# Exploring a minibinder against PqqD, mutation by mutation

The target is the pyrroloquinoline quinone biosynthesis peptide chaperone PqqD from Derxia.

Target sequence: MTAIHTTEAPFVDPPRLVAPLRLRWEAAEESYVLVHPDGPIRLNASAGAILARCDGTLPEHIIVAQLEEQFDARDIADEVRGFLLTAHDEGWIV

Starting binder sequence: MELSPEEREAVEALMRRYEFAIQLRAGDLHRELQARGLSVREIQRRFPRVLRRMLEERVRQGRPPRSKEEAFRLFQEALREDIERDAQ

Predicted starting complex, target first:
């Protein structure tokens, strides 16, 4: 029996940043900042790369594939899913 | 002692498997270091350096991490030691 996938993700797939949140690249820090009404949130490279793809057009599995290629990474689907769940709980994505 | 070419290749394969995942799982550590005054750039440069050094030691000992969970635990230990060394 394969796993049932019916209710595991509370966020919309493809995921999308919730307005008015925006990402800004800061060259001096070589990192993304999430521009939030309560103040800027500095992101590590992996988190920033995921949120940069949360534009409402890329299904989660495509986001994973793009990140695997960009970072020469493998087997990161669970970690990407976990981050998306956390981002949704924080109110950053739908 | 220096790593053989085969050991270096093994380290690179482990970096590919663990680096992205560890960065993403390390959110609490990242926030902790920022609270101590380290910039995001300093943290982002330190994470892969510490991870690579830990993997090199484990591969040299014939004891590479066998799971993301083990790799993350070993990374956390190595990172804290690295921070304490710089503070002294």
């Amino acid at each position: 029996m394969t796993a049932i996938h019916t209710t595991e993700a509370p966020f919309v797939d493809p995921p999308r940043l919730v307005a008015p949140l925006r990402l800004r690249w800061e060259a001096a820090e070589e990192s993304y900042v999430l521009v939030h009404p309560d103040g800027p949130i500095r992101l590590n490279a992996s988190a920033g790369a995921i949120l940069a793809r949360c534009d409402g057009t890329l299904p989660e599995h495509i986001i994973v594939a793009q990140l695997e290629e960009q970072f020469d990474a493998r087997d990161i689907a669970d970690e990407v899913r976990g981050f998306l769940l956390t981002a949704h709980d924080e109110g950053w994505i739908v | 002692m220096e790593l053989s070419p085969e050991e270096r290749e093994a380290v690179e394969a482990l970096m590919r498997r663990y680096e992205f995942a560890i960065q993403l799982r390390a959110g609490d550590l990242h926030r902790e270091l920022q609270a101590r005054g380290l910039s995001v750039r300093e943290i982002q440069r330190r994470f892969p350096r510490v991870l690579r050094r830990m993997l090199e030691e484990r591969v040299r000992q014939g004891r590479p991490p066998r799971s993301k969970e083990e790799a993350f635990r070993l990374f956390q230990e190595a990172l804290r030691e690295d921070i304490e060394r710089d503070a002294q």

All structures and outcomes here are predictions from a model, and none has been checked by experiment.

## Trial 1

What does Gln44→Phe, in the binder's second helix, do to the starting design?

Result: The variant scores far below the start. The binder's Gln44 rests against target Asn44 and Ala45, whereas with phenylalanine the model finds no reliable placement for the binder. A bulky, nonpolar ring may fit poorly beside this partly polar patch.

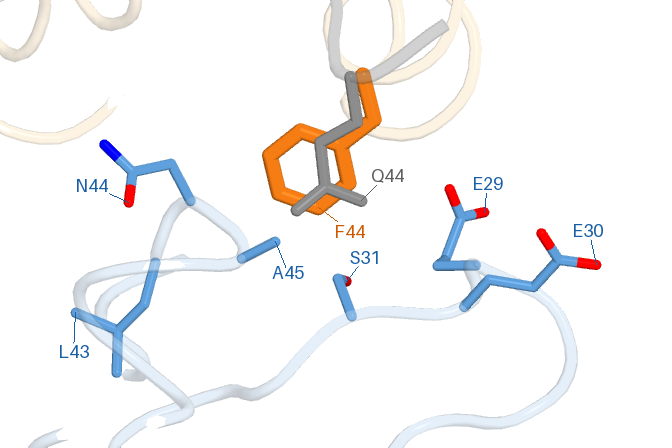
Gln44→Phe near target Leu43, Asn44 and Ala45, with the old side chain gray, the new one orange and target residues blue. Each close-up shows one of several predicted models, with close polar atoms joined by dashes; a bond that most other predictions lack is treated as absent in the text.

## Trial 2

How does the binder fare with Phe20→His + Gln34→Phe + Lys68→Val?

Result: The modelled interface deteriorates sharply, leaving the binder's position uncertain. In the starting binder, Phe20 on the first helix nestles among target Ile50, Leu67, Phe71 and Ile76, while Gln34 only grazes target Arg42. Lys68, on the binder's third helix, forms salt bridges with target Asp75 and Glu79. Losing either hydrophobic packing or charge pairing could be costly, but this trial cannot separate the effects.

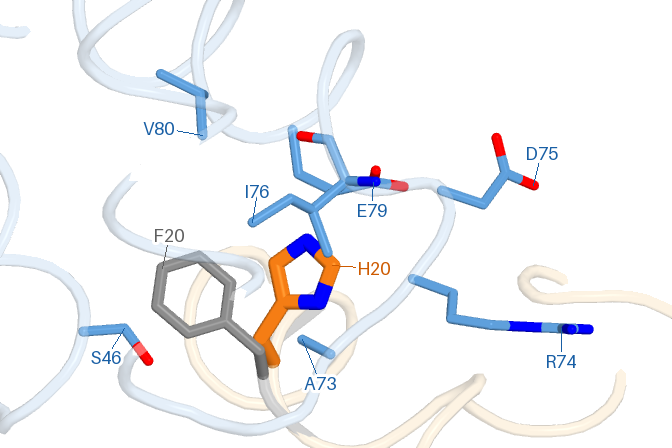
Phe20→His, overlaid on the working design's pose, near target Ser46, Ile76 and Val80.

## Trial 3

What follows from Arg16→Leu + Phe20→Met, both in the binder's first helix?

Result: The pair is predicted to be harmful. Leucine still touches target Asp72, but arginine's salt bridge to it disappears, as does a backbone hydrogen bond with target Arg74. Methionine reaches much of the hydrophobic patch and adds target Ala73, yet misses target Ile50 and loses the backbone hydrogen bond to target Ser46. The binder's Leu24 also parts from target Ala47 and Phe83, suggesting a less snugly seated helix.

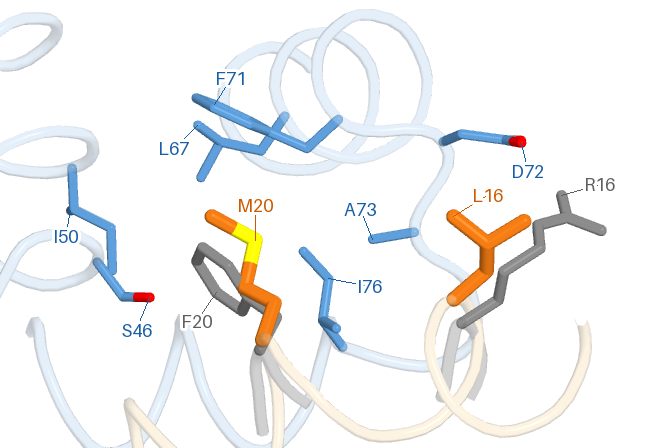
Phe20→Met and Arg16→Leu, with target Ile50, Phe71, Asp72 and Ile76.

## Trial 4

How does the first helix respond to Ala21→Asn + Leu24→Phe?

Result: This variant scores well below the working design and has no dependable pose. Beforehand, the binder's Ala21 lies against target Glu79, and its Leu24 fits among target Ser46, Ala47, Ile50, Glu79 and Phe83. Both replacements are larger, so crowding at either site is plausible.

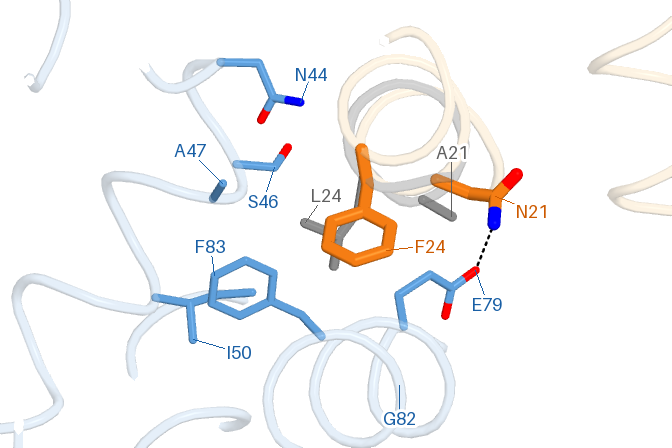
Leu24→Phe and Ala21→Asn beside target Ile50, Glu79 and Phe83.

## Trial 5

What does Phe20→His do by itself?

Result: It is predicted to be very harmful, and the binder can no longer be placed with confidence. Histidine keeps a flat ring but is smaller and more polar than phenylalanine. The patch formed by target Ile50, Leu67, Phe71 and Ile76 probably offers its nitrogens little in exchange for the water they would lose. This mutation alone could account for the outcome of trial 2.

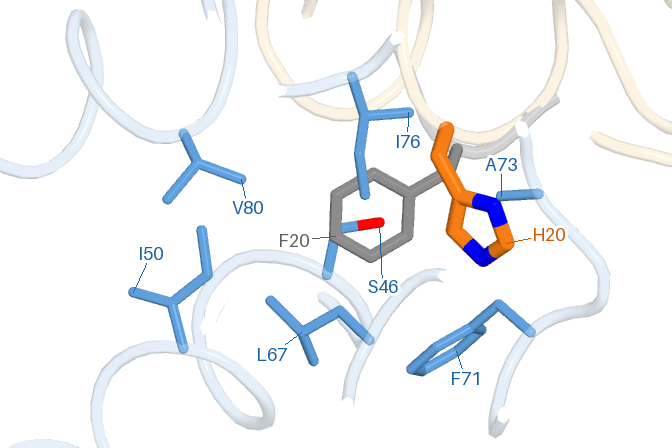
Phe20→His, overlaid on the working design's pose, among target Ile50, Leu67, Phe71 and Ile76.

## Trial 6

Where does Leu24→Met + Arg41→Asn leave the binder?

Result: It scores below the working design. Methionine touches the same target residues as leucine, so the visible losses lie in the second helix. There, the binder's Arg41 hydrogen-bonds to target Ala28 and Glu29 and pairs with target Glu30, whereas the short, neutral asparagine makes only a hydrogen bond to target Glu29. The binder's Gln44 also leaves target Ala45. These losses may explain the decline, although methionine could contribute.

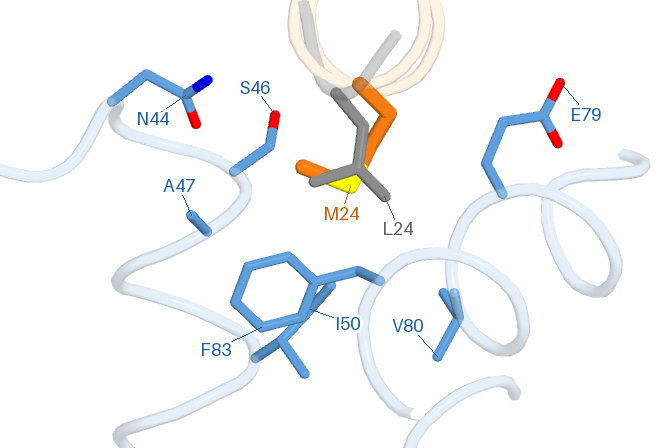
Leu24→Met among target Ala47, Ile50, Glu79 and Phe83.

## Trial 7

What is the effect of Arg25→Leu + Gln44→Asp + Pro48→Arg?

Result: The modelled interface improves greatly, and all three mutations enter the working design. Their own contacts do not explain why. Leucine stays against target Glu79 without the salt bridge, aspartate only brushes target Asn44 and Ala45, and position 48 has no lasting contact before or after.

Elsewhere, the binder's Gln23 engages target Ser46 more closely and its Leu24 reaches target Val80, though links to target Arg74 and Glu30 are lost. Proline disrupts helices, so replacing it may steady the second helix, but no mutation can be credited individually.

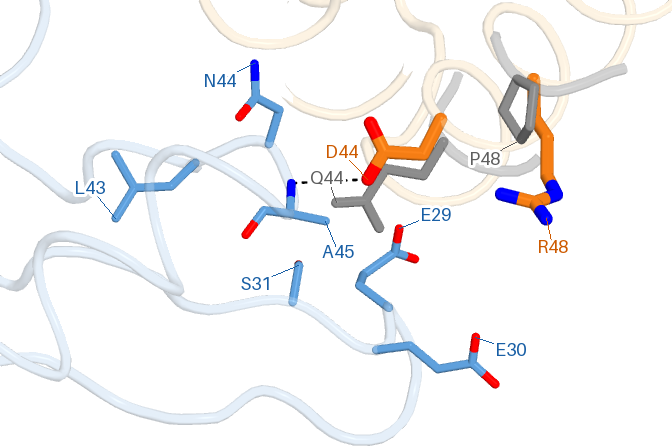
Gln44→Asp and Pro48→Arg, with target Glu30, Asn44 and Ala45.

## Trial 8

How does this working design take Phe20→Tyr + His30→Gln?

Result: The combination is predicted to be strongly harmful. Tyrosine adds a hydrogen bond to the backbone of target Ser46 but loses touch with target Ile50. Glutamine keeps histidine's contact with target Asn44 and adds a hydrogen bond, while the binder's Gln34 loses its bond to the backbone of target Arg42. Extra hydrogen bonds apparently need not compensate for a disturbed fit.

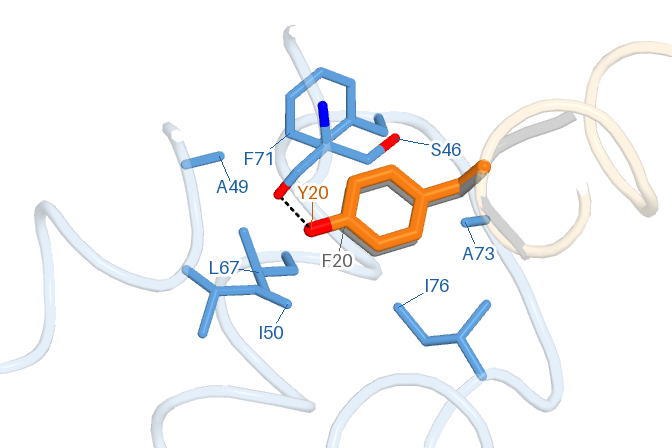
Phe20→Tyr near target Ser46, Ile50, Leu67 and Phe71.

## Trial 9

What happens with Gln23→Leu + Val40→Tyr + Asp44→Gln?

Result: The variant scores far below the working design, with no trustworthy pose. Leucine cannot reproduce the side-chain hydrogen bonds from the binder's Gln23 to target Ser46. Tyrosine adds bulk where valine meets target Arg42, and binder position 44 reverts to its starting residue. Any of these could contribute.

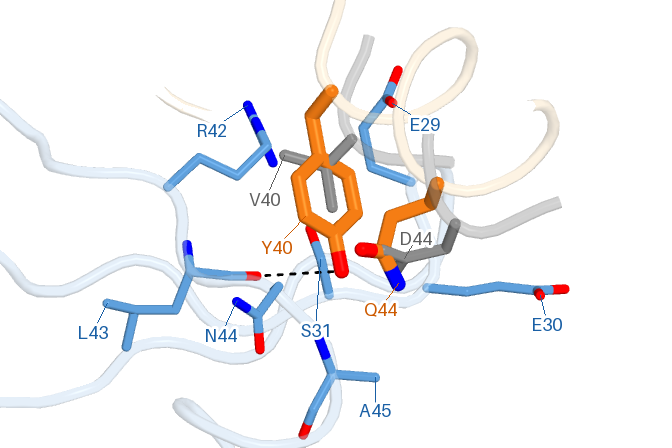
Val40→Tyr and Asp44→Gln beside target Glu29, Arg42 and Asn44.

## Trial 10

What comes of Gln23→Arg + Leu29→Arg in the first helix?

Result: The pair is predicted to be helpful and is carried forward. The binder's Arg23 gives up glutamine's hydrogen bonds to target Ser46 but keeps the backbone bond to target Asn44 and lies along target Asn44, Ala45 and Ser46. Binder position 29 has no persistent contact either way, and the binder's Leu24 loses target Val80. Broader packing or added positive charge facing an acidic site might explain the gain.

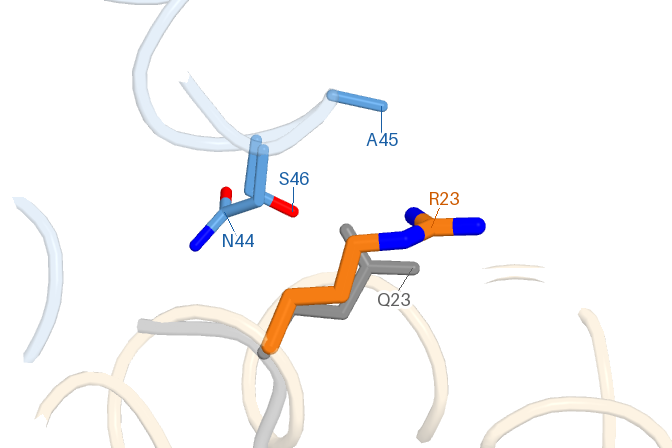
Gln23→Arg alongside target Asn44, Ala45 and Ser46.

## Trial 11

How does Phe20→Gln + Gln34→Ile + Val40→Ala turn out?

Result: The modelled interface deteriorates severely, and no convincing pose emerges. Glutamine brings a polar amide to the hydrophobic patch, isoleucine cannot make a side-chain hydrogen bond to target Arg42, and alanine offers that residue less surface than valine. Given trial 5, binder position 20 is a likely contributor.

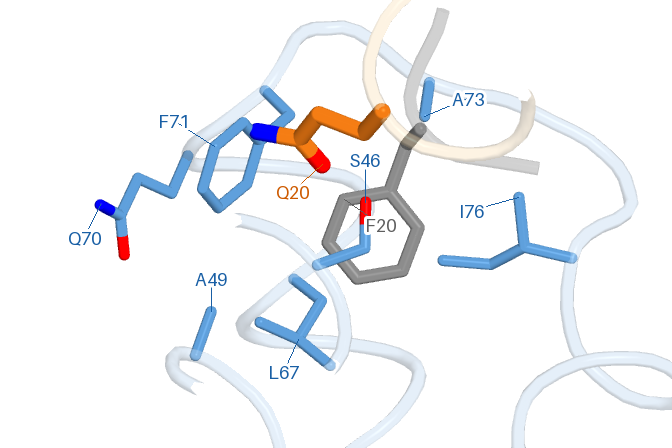
Phe20→Gln, overlaid on the working design's pose, near target Leu67, Phe71 and Ile76.

## Trial 12

What does Arg16→Lys do on its own?

Result: It is predicted to be harmless but brings no gain, so arginine stays. Lysine still rests against target Asp72, although the salt bridge is absent. That particular charge pair therefore seems dispensable.

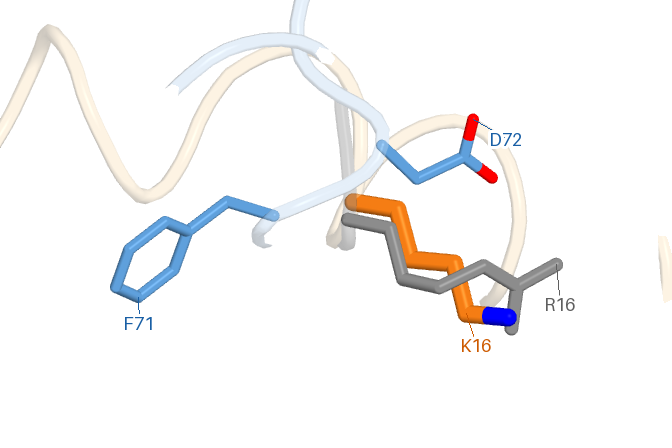
Arg16→Lys next to target Phe71 and Asp72.

## Trial 13

How does the binder respond to Glu19→Lys + His30→Phe + Lys68→Leu?

Result: It scores far below the working design, and its pose shifts. Lysine at binder position 19 just reaches target Phe71, and phenylalanine touches target Leu43 as well as Asn44. Leucine stays against target Glu79 but forfeits the salt bridges to target Asp75 and Glu79 and the hydrogen bond to the former's backbone. The binder's Arg16 and Arg23 lose contacts too. Removing a charged anchor may allow the shift, though its role is not isolated.

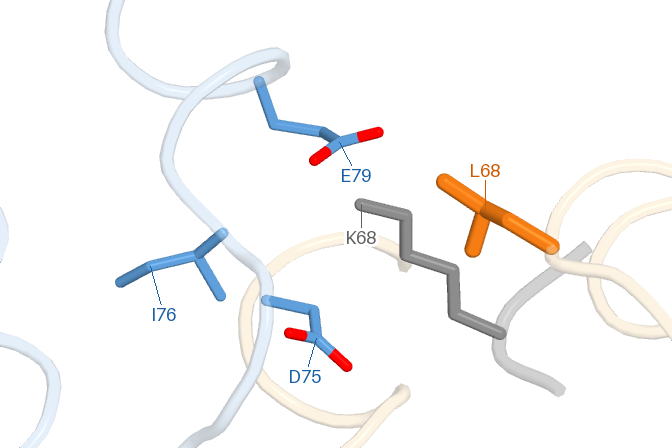
Lys68→Leu near target Asp75, Ile76 and Glu79.

## Trial 14

What is the effect of Val40→Tyr alone, in the second helix?

Result: The mutation is predicted to be very harmful. Tyrosine retains valine's contacts with target Glu29 and Arg42, reaches target Ser31, Leu43 and Asn44, and hydrogen-bonds to the backbone of target Ala45. However, the binder's His30, Gln34 and Ser39 lose their respective links to target Asn44, Arg42 and Glu29. The large ring seems to win its contacts by displacing its neighbours.

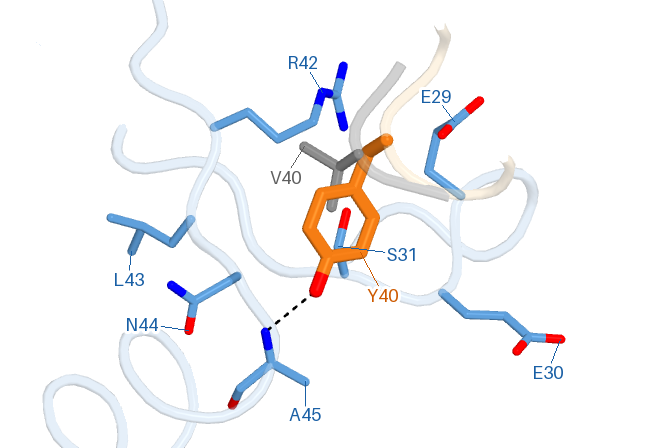
Val40→Tyr among target Ser31, Arg42, Leu43, Asn44 and Ala45.

## Trial 15

Where does Glu19→Asn, in the first helix, leave the binder?

Result: It scores above the working design and replaces it. Neither side chain holds a contact with the target, so the effect is probably indirect, perhaps through reduced negative charge. The binder's Arg16 regains its backbone bond with target Arg74, its Arg41 pairs again with target Glu30, and its Asp44 bonds to the backbone of target Ala45. In exchange, the salt bridge to target Asp72 and the hydrogen bond to target Ala28 disappear, and the binder's Arg23 leaves target Ala45.

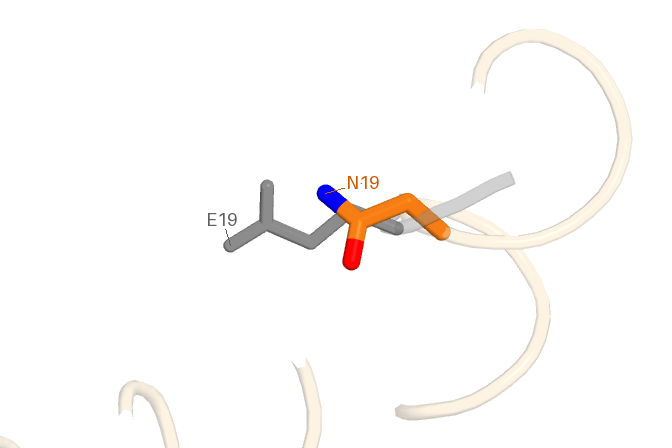
Glu19→Asn, with no target residue near enough to be drawn.

## Trial 16

What follows from Arg16→Glu + Leu25→Met + Arg41→Gln?

Result: The modelled interface deteriorates. Glutamate trades contact with target Asp72 for a salt bridge to target Arg74, and methionine touches target Glu79 as leucine does. Glutamine loses target Glu29 and makes only a hydrogen bond to target Glu30. As in trial 6, a neutral residue may suit these glutamates less well, though other mutations accompany it both times.

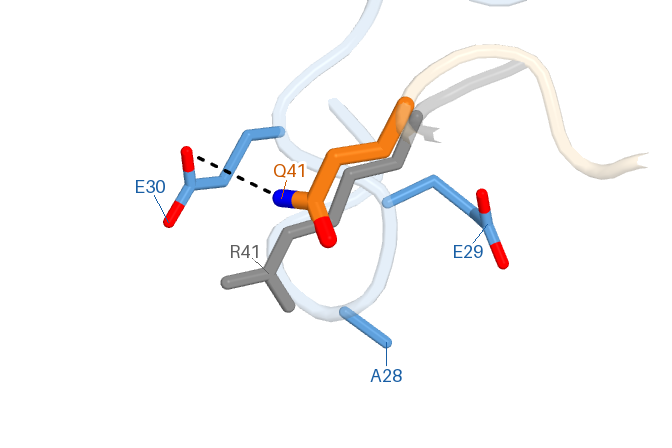
Arg41→Gln beside target Ala28, Glu29 and Glu30.

## Trial 17

How does the binder fare with Leu24→Ile + Lys68→Leu?

Result: The variant scores far below the working design. Isoleucine, which branches closer to the backbone, keeps target Ser46, Ile50 and Phe83 but loses target Ala47 and Glu79. At binder position 68, leucine again removes the salt bridge to target Glu79 and the hydrogen bond to target Asp75. The binder's Gln34 also loses its bond to target Arg42. Altered shape, lost charge or both could be responsible.

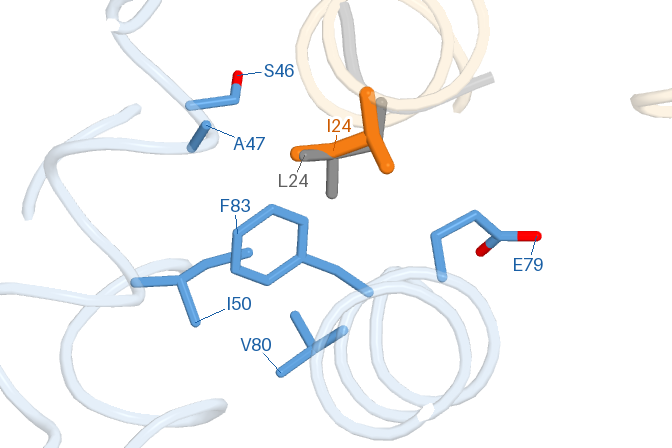
Leu24→Ile among target Ala47, Ile50, Glu79 and Phe83.

## Trial 18

What does Arg41→His do by itself?

Result: It scores about level with the working design, which keeps arginine. Histidine only skims target Glu29 and Glu30, giving up the salt bridge. Meanwhile, the binder's Val40 reaches target Leu43, and its Arg23 gains target Ala45 and swaps packing for a hydrogen bond at target Ser46. These adjustments may compensate, and they caution against blaming trials 6 and 16 on the loss of Arg41 alone.

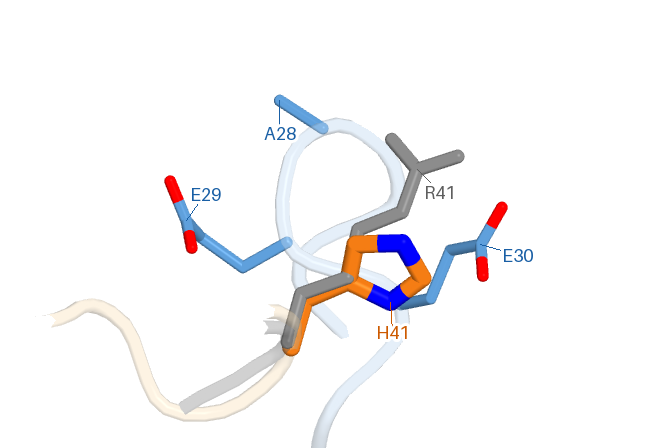
Arg41→His beside target Ala28, Glu29 and Glu30.

## The final design and what the target wants

The best design comes from trial 15 and scores far above the start, with a confidently predicted interface. It carries Glu19→Asn + Gln23→Arg + Arg25→Leu + Leu29→Arg + Gln44→Asp + Pro48→Arg.

Final binder sequence: MELSPEEREAVEALMRRYNFAIRLLAGDRHRELQARGLSVREIDRRFRRVLRRMLEERVRQGRPPRSKEEAFRLFQEALREDIERDAQ

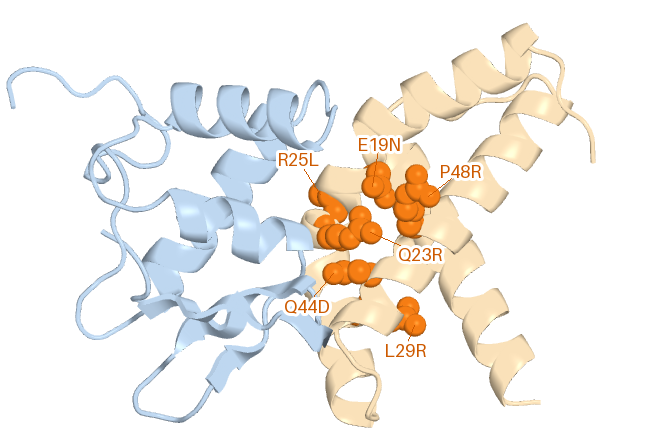
The final complex, with the target pale blue, the binder pale orange and side chains that differ from the start as orange spheres.

The predictions favor a closely fitted hydrophobic centre on the binder's first helix: Phe20 against target Ile50, Leu67, Phe71 and Ile76, and Leu24 against target Ala47, Ile50 and Phe83. Every variant that changes either scores lower, although only Phe20→His is tested alone.

Around that centre, they favor a compact Val40 on the binder beside target Arg42, leaving room for the binder's His30, Gln34 and Ser39 to make their contacts. Combined mutations also suggest keeping the binder's positive Lys68 facing target Asp75 and Glu79, and its long Arg23 and short, polar Asp44 near target residues 44 to 46. Binder positions 16 and 41 are more forgiving, accepting lysine and histidine respectively. Positions without direct contacts deserve attention too, since every improvement includes one.

Above all, the predictions argue against polar residues at binder position 20 and bulky aromatic rings at binder positions 40 and 44.